# Edits to an antibody Fv against a Bacteroidota metal-binding protein

The target was a metal-binding protein from Bacteroidota, or possibly one domain of it.

Target (residues written without a prefix): MIKHIDIDDVALHQKIKQKEIVYGGNHNLKIYGTLQCKSGKRMKRENRVFFKTIEQAKKNGYRPCGHCLRADYKNWKNGLV

Starting Fv (heavy chain H: and light chain L:, each numbered sequentially): VH: QVQLVQSGAEVKKPGSSVKVSCKASGGSIFKLDFSWVRQAPGQGLEWMGWIFDLFLVTNYAQKFQGRVIITADESSNTAYMELNSLKSEDTAVYYCAKDLEEYDPDDDVIEYGAFDIWGQGTMVTVSS VL: DIVLTQTPLSLPVSLGDQASISCRSSQSDDDDDGDNYFHWYLQKPGQSPKLLIYKASKRASGVPDRFSGSGSGTDFTLKISRVEAEDLGVYFCSQEDSSSTETFGAGTKLELK

Predicted starting complex, target first:
Amino acid sequence: MIKHIDIDDVALHQKIKQKEIVYGGNHNLKIYGTLQCKSGKRMKRENRVFFKTIEQAKKNGYRPCGHCLRADYKNWKNGLV
Amino acid sequence: QVQLVQSGAEVKKPGSSVKVSCKASGGSIFKLDFSWVRQAPGQGLEWMGWIFDLFLVTNYAQKFQGRVIITADESSNTAYMELNSLKSEDTAVYYCAKDLEEYDPDDDVIEYGAFDIWGQGTMVTVSS
Amino acid sequence: DIVLTQTPLSLPVSLGDQASISCRSSQSDDDDDGDNYFHWYLQKPGQSPKLLIYKASKRASGVPDRFSGSGSGTDFTLKISRVEAEDLGVYFCSQEDSSSTETFGAGTKLELK
């Protein structure tokens, strides 16, 4: 897990290009989603974190976004994952 | 304040391609949510797609999927829109536009798809 | 796909009149956070569009208070309390959907009688 405030924009861009970052999240709300997610794009740097995999996000206690990961969110909400 | 200055008018033949540039000042293109919108003569506005280059993400309107390529170049602070396989119905003014960013304490920063800064437009004429 | 239907397509006015323009969406723009992703623009001849109202009712910076927006769900209205010459032009509504795509209405031309 990489905090947005702990990485500069050039390094962030390179890690996304290299697929070392694939997902974003909000560390206050403990929500993860895609980098294209409308809610993720609206997030301030001090709240944003990045993940390589969904497994990494789940291990850090993050839940799927109800907007961009709706199916996964419904499974999580119902106690299935 | 961000300002957007676009490349000059172009005349193209059917089947060719056009690449319109949009240079930003007062902000980094790298961190802007950036759209392209076109307007055929006497007609309304038609959204083509957006780019957020920091995250290497784009989203294209279904009508232009496969024909449009939106890119950004941080070193020149310039965004580009390339439209391929041009037809006469692609004759239009092409605008670049920046999405408004608003602070919302519940979501921090919110982008609503409200374009607050527009380029001056680039006329592209497709004729044989 | 969202369809935005603006009425009227042409609105003849005298200066000082009140004006009202409607926009109806084929789908609600409200999502689970309760925000409206619905906006209004004015385009004068030979100019780029200018944002007037965002989030259905919020005036953009520098927009006079004679402009007001209202509505929710699928029905939205732009009102001008006293039309001035600088208000003449074409008004567009727009909406961003849950897939972050944008749709514009066909426009309403505000013009002198």

All structures and outcomes were computed from predicted models of the binding interface, and none was measured.

## H:Phe55→Ile + H:Leu56→His + H:Val109→Thr + L:Asp33→Asn

The predicted effect of these edits on binding was negative. In the starting design, which served as the baseline, H:Phe55 of CDR-H2 lay against Leu12, Ile16, Leu35, Arg48 and Phe50, and H:Leu56 against His13, Ile16 and Lys17. H:Val109 grazed Arg42 and Met43, and L:Asp33 formed a salt bridge with Arg42. The candidate could not be placed reliably, so lost hydrophobic surface and lost charge remained only possible causes.

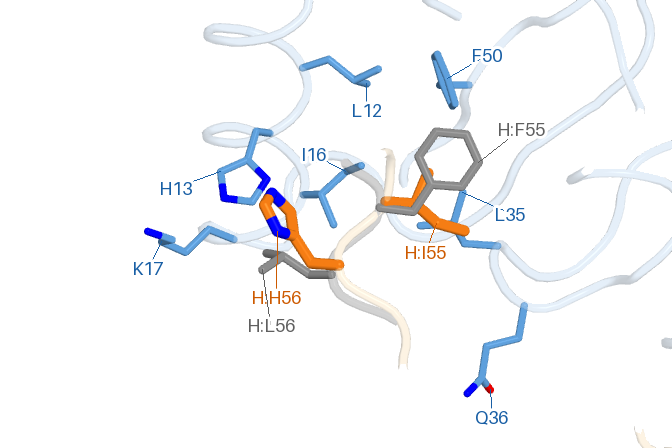
H:Phe55→Ile and H:Leu56→His, overlaid on the baseline pose near Leu12, Ile16 and Phe50, with old side chains gray, new ones orange and target residues blue. Each close-up shows one of several predicted models, with close polar atoms joined by dashes; the text follows the consensus of the predictions, so the two can differ.

## H:Leu56→Pro + H:Asp108→Tyr

Due to these edits, the modelled interaction was severely undermined. No dependable pose emerged, and the baseline stood. Proline may have distorted CDR-H2 where it met the target helix, while tyrosine replaced a small acid in CDR-H3 that had hydrogen-bonded to Asn47.

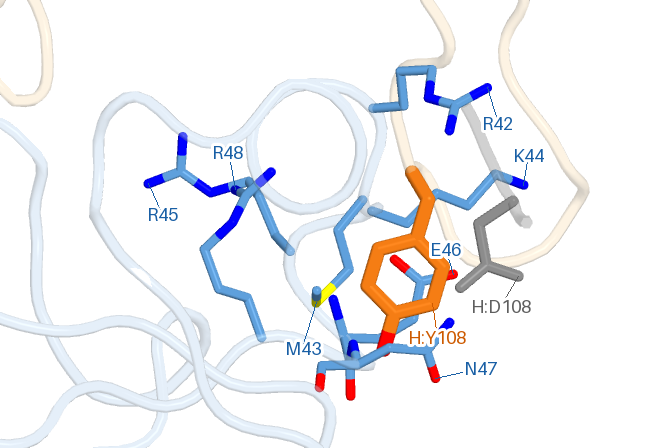
H:Asp108→Tyr, overlaid on the baseline pose beside the target stretch from Arg42 to Arg48.

## H:Leu56→Val + H:Asp104→Thr

Scoring this pair suggested essentially unchanged binding, and it was not adopted. The shorter valine kept Ile16 and Lys17 but no longer reached His13, while neither residue at H:104 touched the target consistently. Elsewhere, H:Asp108 gained a hydrogen bond to the Arg45 backbone, and H:Asp106 approached the like-charged Glu46. A smaller aliphatic residue thus appeared acceptable at H:56.

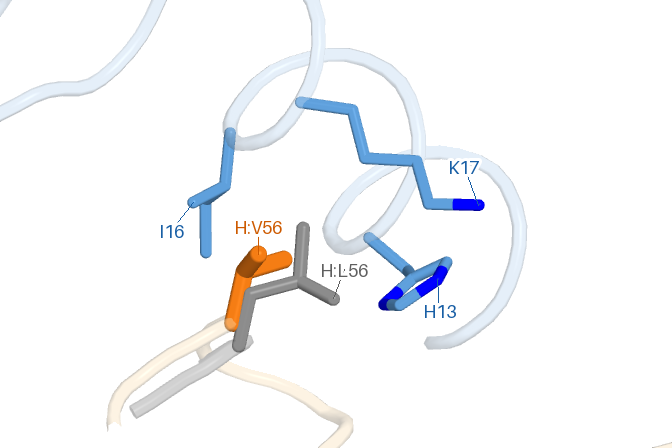
H:Leu56→Val beside His13, Ile16 and Lys17.

## H:Phe52→Leu + H:Leu56→Val + H:Pro105→Ser + H:Ile110→Glu

The computed effect of these edits on binding was positive, and the candidate became the baseline. H:Leu52 rested against Lys41, where phenylalanine had made no stable contact, and H:Val56 retained only Ile16. H:105 stayed clear of the target, while H:110 exchanged a glancing contact with Arg42 for one with Lys44.

Since the valine had appeared in a neutral candidate, the gain probably involved the other edits. New packing on Lys41 and an added acid near basic residues were both plausible contributors, even though H:Asp106 again lay close to Glu46.

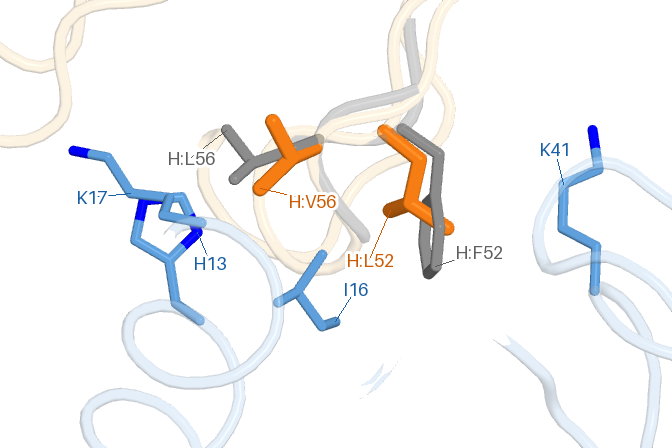
H:Leu56→Val and H:Phe52→Leu with His13, Ile16, Lys17 and Lys41.

## H:Asp33→Arg + H:Leu52→Asp + H:Leu54→Gly + H:Asp104→Ser

With these edits, the predicted interaction was greatly weakened, and the baseline was kept. H:Asp33 and H:Asp104 had formed salt bridges with Lys41 and Lys44. H:Leu52 had touched Lys41, and H:Leu54 had covered Asp9 and Leu12 while its backbone hydrogen-bonded to His13. The new pose was uncertain, but placing arginine opposite lysine and removing nonpolar side chains were both likely penalties.

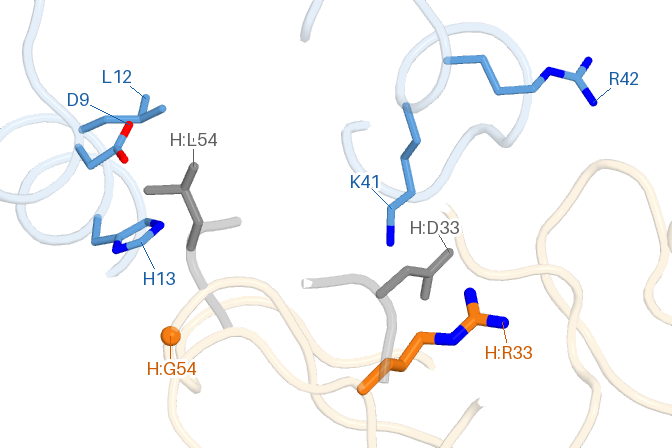
H:Leu54→Gly and H:Asp33→Arg with Asp9, Leu12, His13, Lys41 and Arg42.

## H:Lys31→Tyr + H:Leu54→Gln

Scoring these edits suggested much poorer binding, so neither was retained. In CDR-H1, tyrosine still lay against Asp9 but offered a hydrogen bond in place of lysine's salt bridge. H:Gln54 only brushed His4, Asp9, His13 and Ile16, losing both leucine's packing and its backbone bond to His13. Renewed contact of H:Val56 with His13 and Lys17 did not compensate. This part of the target seemed to favor a positive charge alongside a nonpolar side chain.

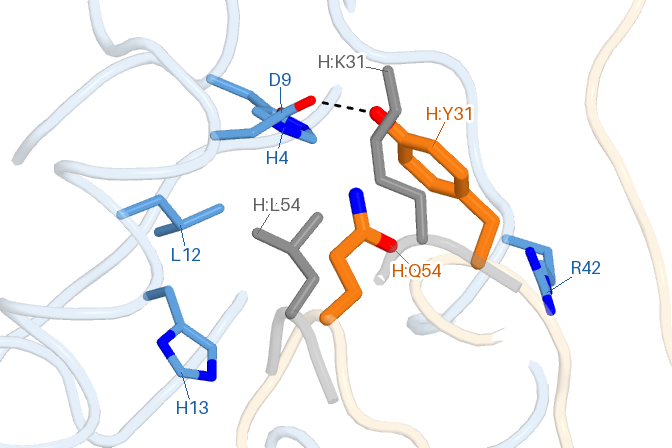
H:Leu54→Gln and H:Lys31→Tyr with Asp9, Leu12 and His13.

## H:Leu54→Lys + H:Phe55→Tyr

The predicted effect of this pair on binding was strongly negative, and it was discarded. Both original residues had lain against Leu12, with H:Phe55 also meeting Ile16, Arg48 and Phe50. The candidate had no trustworthy pose. Burying a charge or a hydroxyl on this largely hydrophobic patch could have been costly, but the two edits could not be separated.

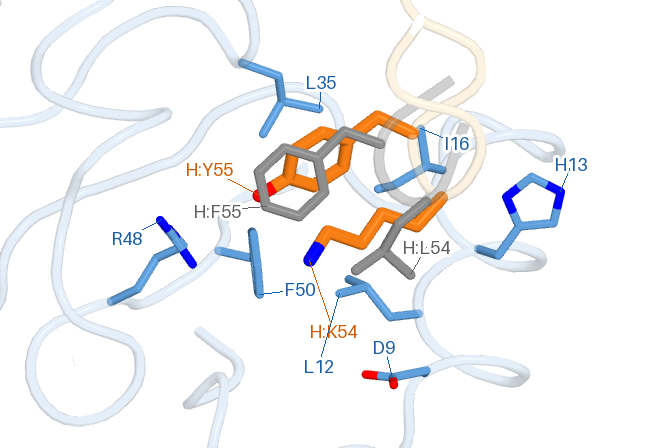
H:Phe55→Tyr and H:Leu54→Lys, overlaid on the baseline pose near Leu12, Ile16 and Phe50.

## H:Lys31→Arg + L:Ser99→Met

Due to these edits, the modelled interaction was reinforced, and both entered the baseline. Arginine preserved the salt bridge with Asp9. In CDR-L3, where serine had made no lasting contact, methionine reached Cys37, His67 and Cys68. Its long, flexible, nonpolar side chain probably supplied useful new surface, although it was never tested alone.

Elsewhere, H:Val56 gained Lys17 and H:Asp108 bonded to the Glu46 backbone. Against this, H:Asp104 neared the charge of Glu46, H:Val57 left Leu35, and L:Asp97 lost its backbone bond to Lys38.

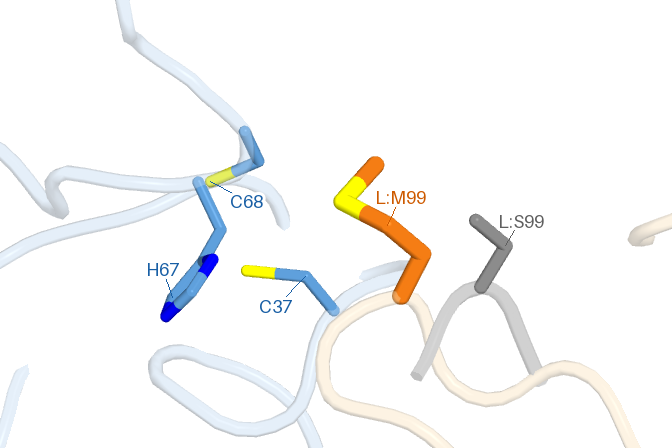
L:Ser99→Met with Cys37, His67 and Cys68.

## H:Phe55→Met + L:Asp33→Ser

Scoring this pair suggested far poorer binding, and the baseline remained. Methionine kept Ile16 and Phe50 but lost Leu12, Leu35 and Arg48, while H:Thr58 gained a backbone bond to Gln36. L:Asp33 no longer engaged the target in this baseline, nor did the serine replacing it. H:55 was therefore the likelier cause, implying that a flexible hydrophobic chain could not cover the patch as the broad phenyl ring had.

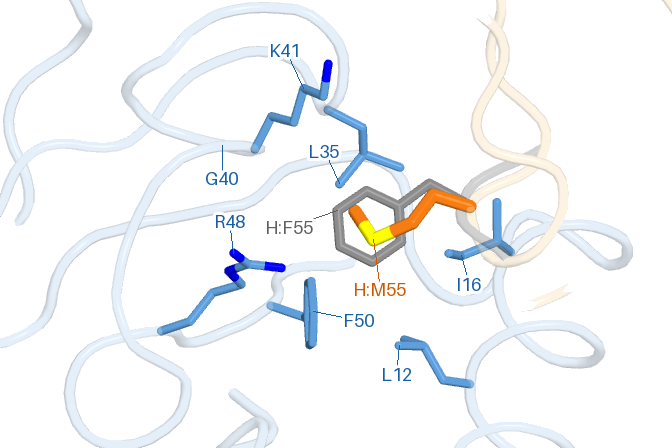
H:Phe55→Met among Leu12, Ile16, Leu35, Arg48 and Phe50.

## H:Val57→Thr + L:Ser98→Pro

The computed effect of these edits on binding was positive, and both were carried forward. Threonine lay against Gln36 as valine had, and the neighboring H:Thr58 gained a backbone hydrogen bond to that residue. Proline gave up serine's hydrogen bond to His67 but still rested on its side chain and kept the main-chain bond with Lys38. It may have stiffened CDR-L3 in a suitable shape, though the contacts alone did not settle which edit helped.

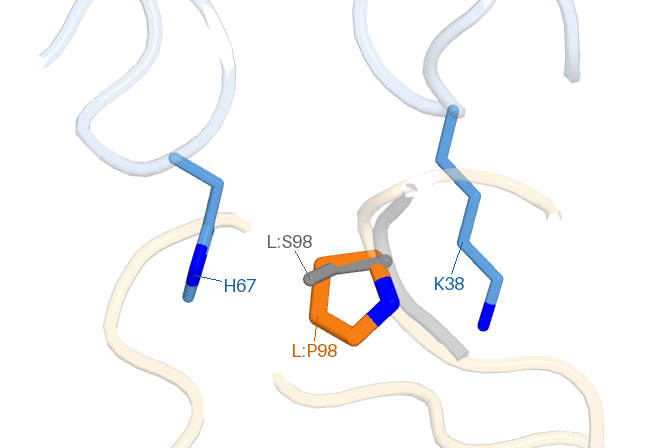
L:Ser98→Pro with Lys38 and His67.

## H:Asp99→Ser + H:Glu111→Leu + L:Asp32→Asn + L:Glu96→Ile

Due to these edits, the predicted interaction was badly undermined, and none was kept. H:Asp99, H:Glu111 and L:Glu96 had each formed a salt bridge with Arg42, and all were lost as the pose shifted. H:Ser99 merely skimmed Lys38, H:Leu111 made a main-chain bond with Gly40, and L:Ile96 still touched Lys38. L:Asn32 grazed Arg70, whereas the aspartate had been free. H:Phe55 also slipped off Leu35 and Lys41. The acidic cluster around Arg42 had probably helped fix the orientation of the Fv.

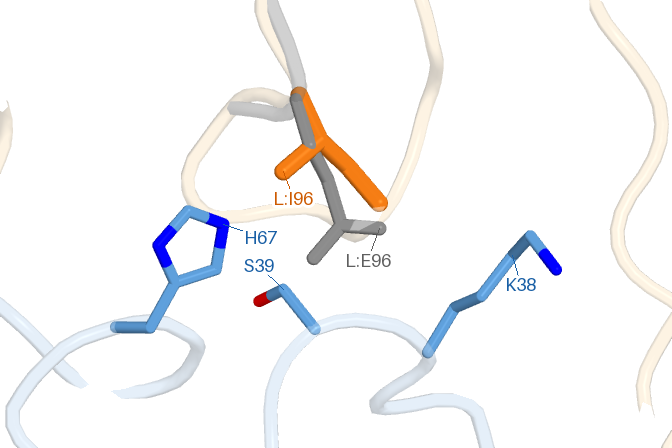
L:Glu96→Ile near Lys38, Ser39 and His67, with the baseline overlaid on the new pose.

## H:Phe30→Met + H:Thr58→Ser + L:Asn36→Lys + L:Pro98→Gly

Scoring these edits suggested much weaker binding, and the candidate was set aside. Methionine preserved phenylalanine's contacts with Asp9 and His13, and L:36 remained off the interface. However, H:Ser58 lost the backbone bond to Gln36, and L:Gly98 lost the bond to Lys38 and scarcely reached His67. The bonds from H:Leu54 to His13 and from L:Ser100 to Gln36 also disappeared. Smaller, more flexible residues may have loosened the loops that presented these groups.

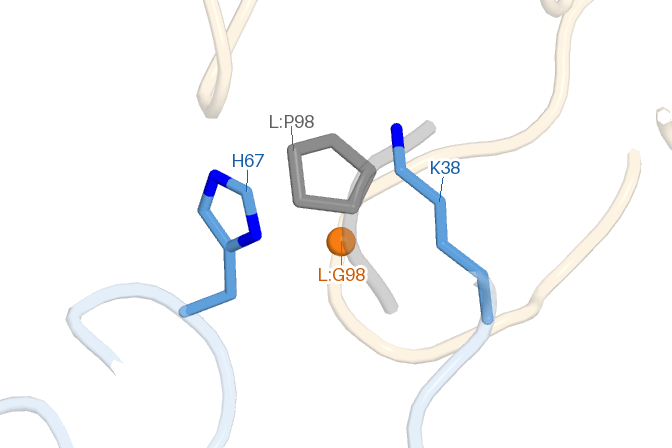
L:Pro98→Gly with Lys38 and His67.

## H:Asp53→Gln + L:Asn36→Thr

The predicted effect of this pair on binding was neutral, leaving the baseline in place. H:53 bonded to His13 through its backbone both before and after, which probably explained why glutamine was tolerated. Neither residue at L:36 engaged the target. L:Ser100 lost its hydrogen bonds to the backbone of Gln36 and Lys38 without evident net cost.

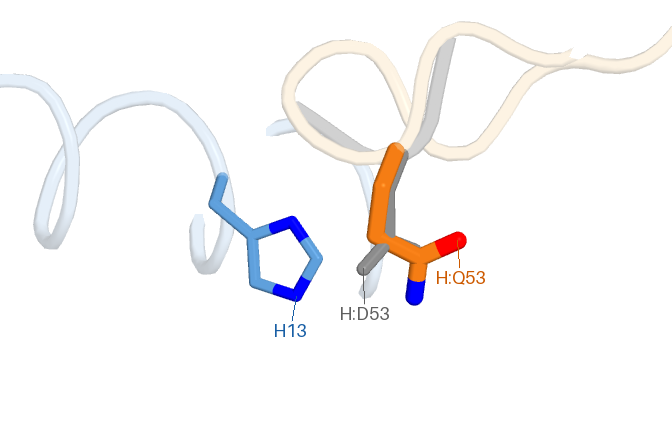
H:Asp53→Gln beside His13.

## H:Asp53→Ser + H:Leu54→His + H:Thr58→Asp + H:Glu111→Gln

With these edits, the modelled interaction was sharply weakened, and the baseline was retained. The original residues had provided backbone bonds to His13 and Gln36, packing on Asp9 and Leu12, and a salt bridge with Arg42. No credible pose showed which of these survived. The result was consistent with the other losses that accompanied replacing H:Leu54 or neutralizing H:Glu111.

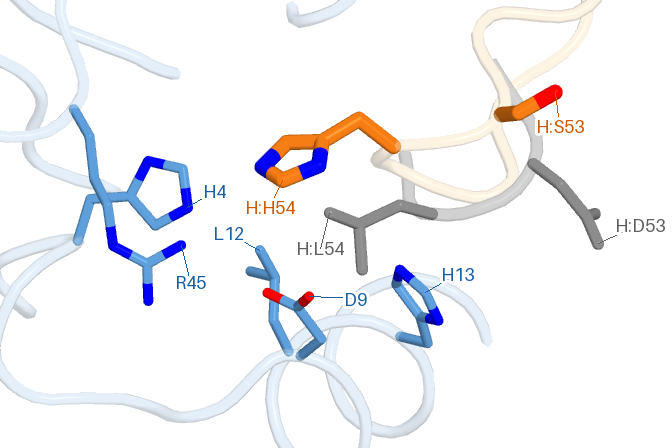
H:Leu54→His and H:Asp53→Ser with Asp9, Leu12 and His13.

## H:Phe30→Ile + H:Thr57→Ala + H:Thr58→Asp + H:Asp108→Pro

Scoring these edits suggested far poorer binding, and they were dropped. H:Asp108 had nestled against Lys44, Arg45 and Glu46, bonding to the backbone of the latter two and forming a salt bridge with Arg45. Proline, which has no polar side chain, kept none of this. H:Ile30 held His13 but lost Asp9, H:Ala57 still met Gln36, and H:Asp58 lost its backbone bond there. H:Leu54, H:Phe55 and H:Val56 also shed contacts, so the damage was probably spread across several loops.

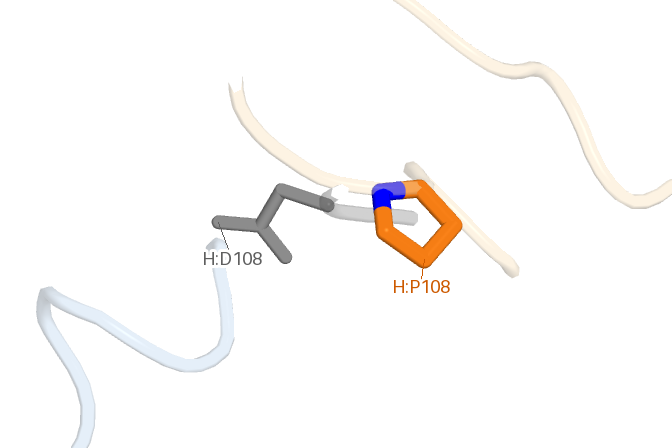
H:Asp108→Pro, with the baseline overlaid on the new pose and no target residue near enough to be drawn.

## H:Phe55→Asp + H:Asp108→Lys

The computed effect of this pair on binding was strongly negative, and the baseline was unchanged. The pose could not be determined with confidence. Aspartate replaced the ring that had covered the hydrophobic patch, and lysine reversed the charge facing Arg45, so either edit could have been responsible.

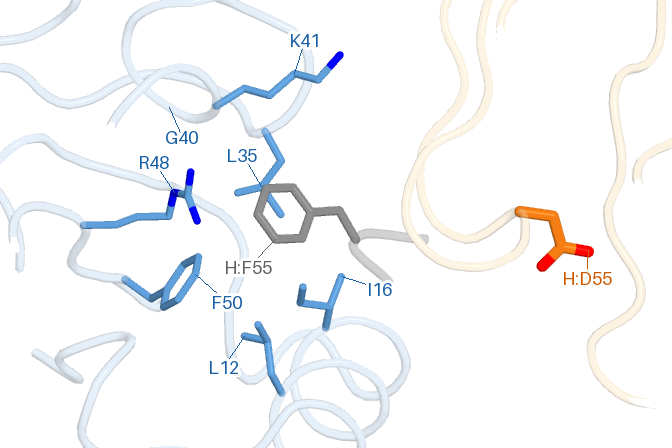
H:Phe55→Asp, overlaid on the baseline pose among Leu12, Ile16, Leu35 and Phe50.

## The final design and the target's preferences

The best design combined H:Lys31→Arg + H:Phe52→Leu + H:Leu56→Val + H:Val57→Thr + H:Pro105→Ser + H:Ile110→Glu + L:Ser98→Pro + L:Ser99→Met. It had a confidently modelled interface and was predicted to bind far better than the starting Fv.

Final Fv: VH: QVQLVQSGAEVKKPGSSVKVSCKASGGSIFRLDFSWVRQAPGQGLEWMGWILDLFVTTNYAQKFQGRVIITADESSNTAYMELNSLKSEDTAVYYCAKDLEEYDSDDDVEEYGAFDIWGQGTMVTVSS VL: DIVLTQTPLSLPVSLGDQASISCRSSQSDDDDDGDNYFHWYLQKPGQSPKLLIYKASKRASGVPDRFSGSGSGTDFTLKISRVEAEDLGVYFCSQEDPMSTETFGAGTKLELK

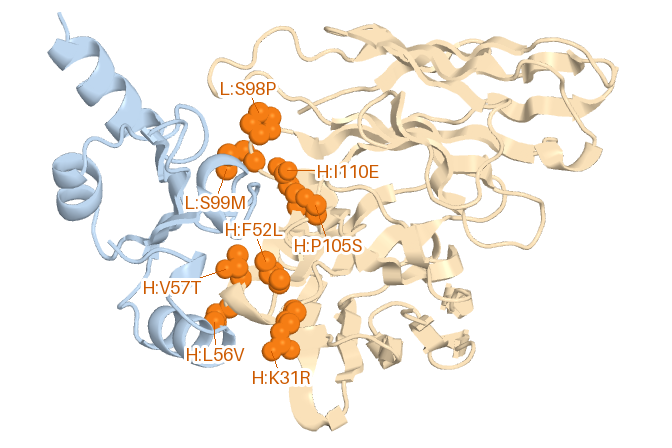
The final complex, with the target pale blue, the binder pale orange and the side chains that differ from the start shown as orange spheres.

The predictions favored a hydrophobic CDR-H2 tip, with phenylalanine at H:55 on the patch formed by Leu12, Ile16, Leu35 and Phe50, leucine at H:54, and valine or leucine at H:56. Beside it, they favored a positive residue at H:31 for Asp9 and phenylalanine at H:30 against Asp9 and His13. The basic stretch from Lys41 to Arg45 was best matched by acids at H:33, H:99, H:104, H:108, H:111 and L:96. Threonines at H:57 and H:58 suited Gln36, while proline at L:98 and methionine at L:99 suited the surface around Lys38, His67 and Cys68.

Because edits were always combined, these preferences remained inferences. H:53 and L:36 tolerated some change, but every candidate that replaced H:Leu54, H:Phe55, H:Thr58 or H:Asp108 fared worse. The predictions argued against polar or smaller residues at H:54 and H:55, proline at H:56, glycine at L:98, and neutralizing the acids around Arg42 or reversing those facing Lys41 and Arg45.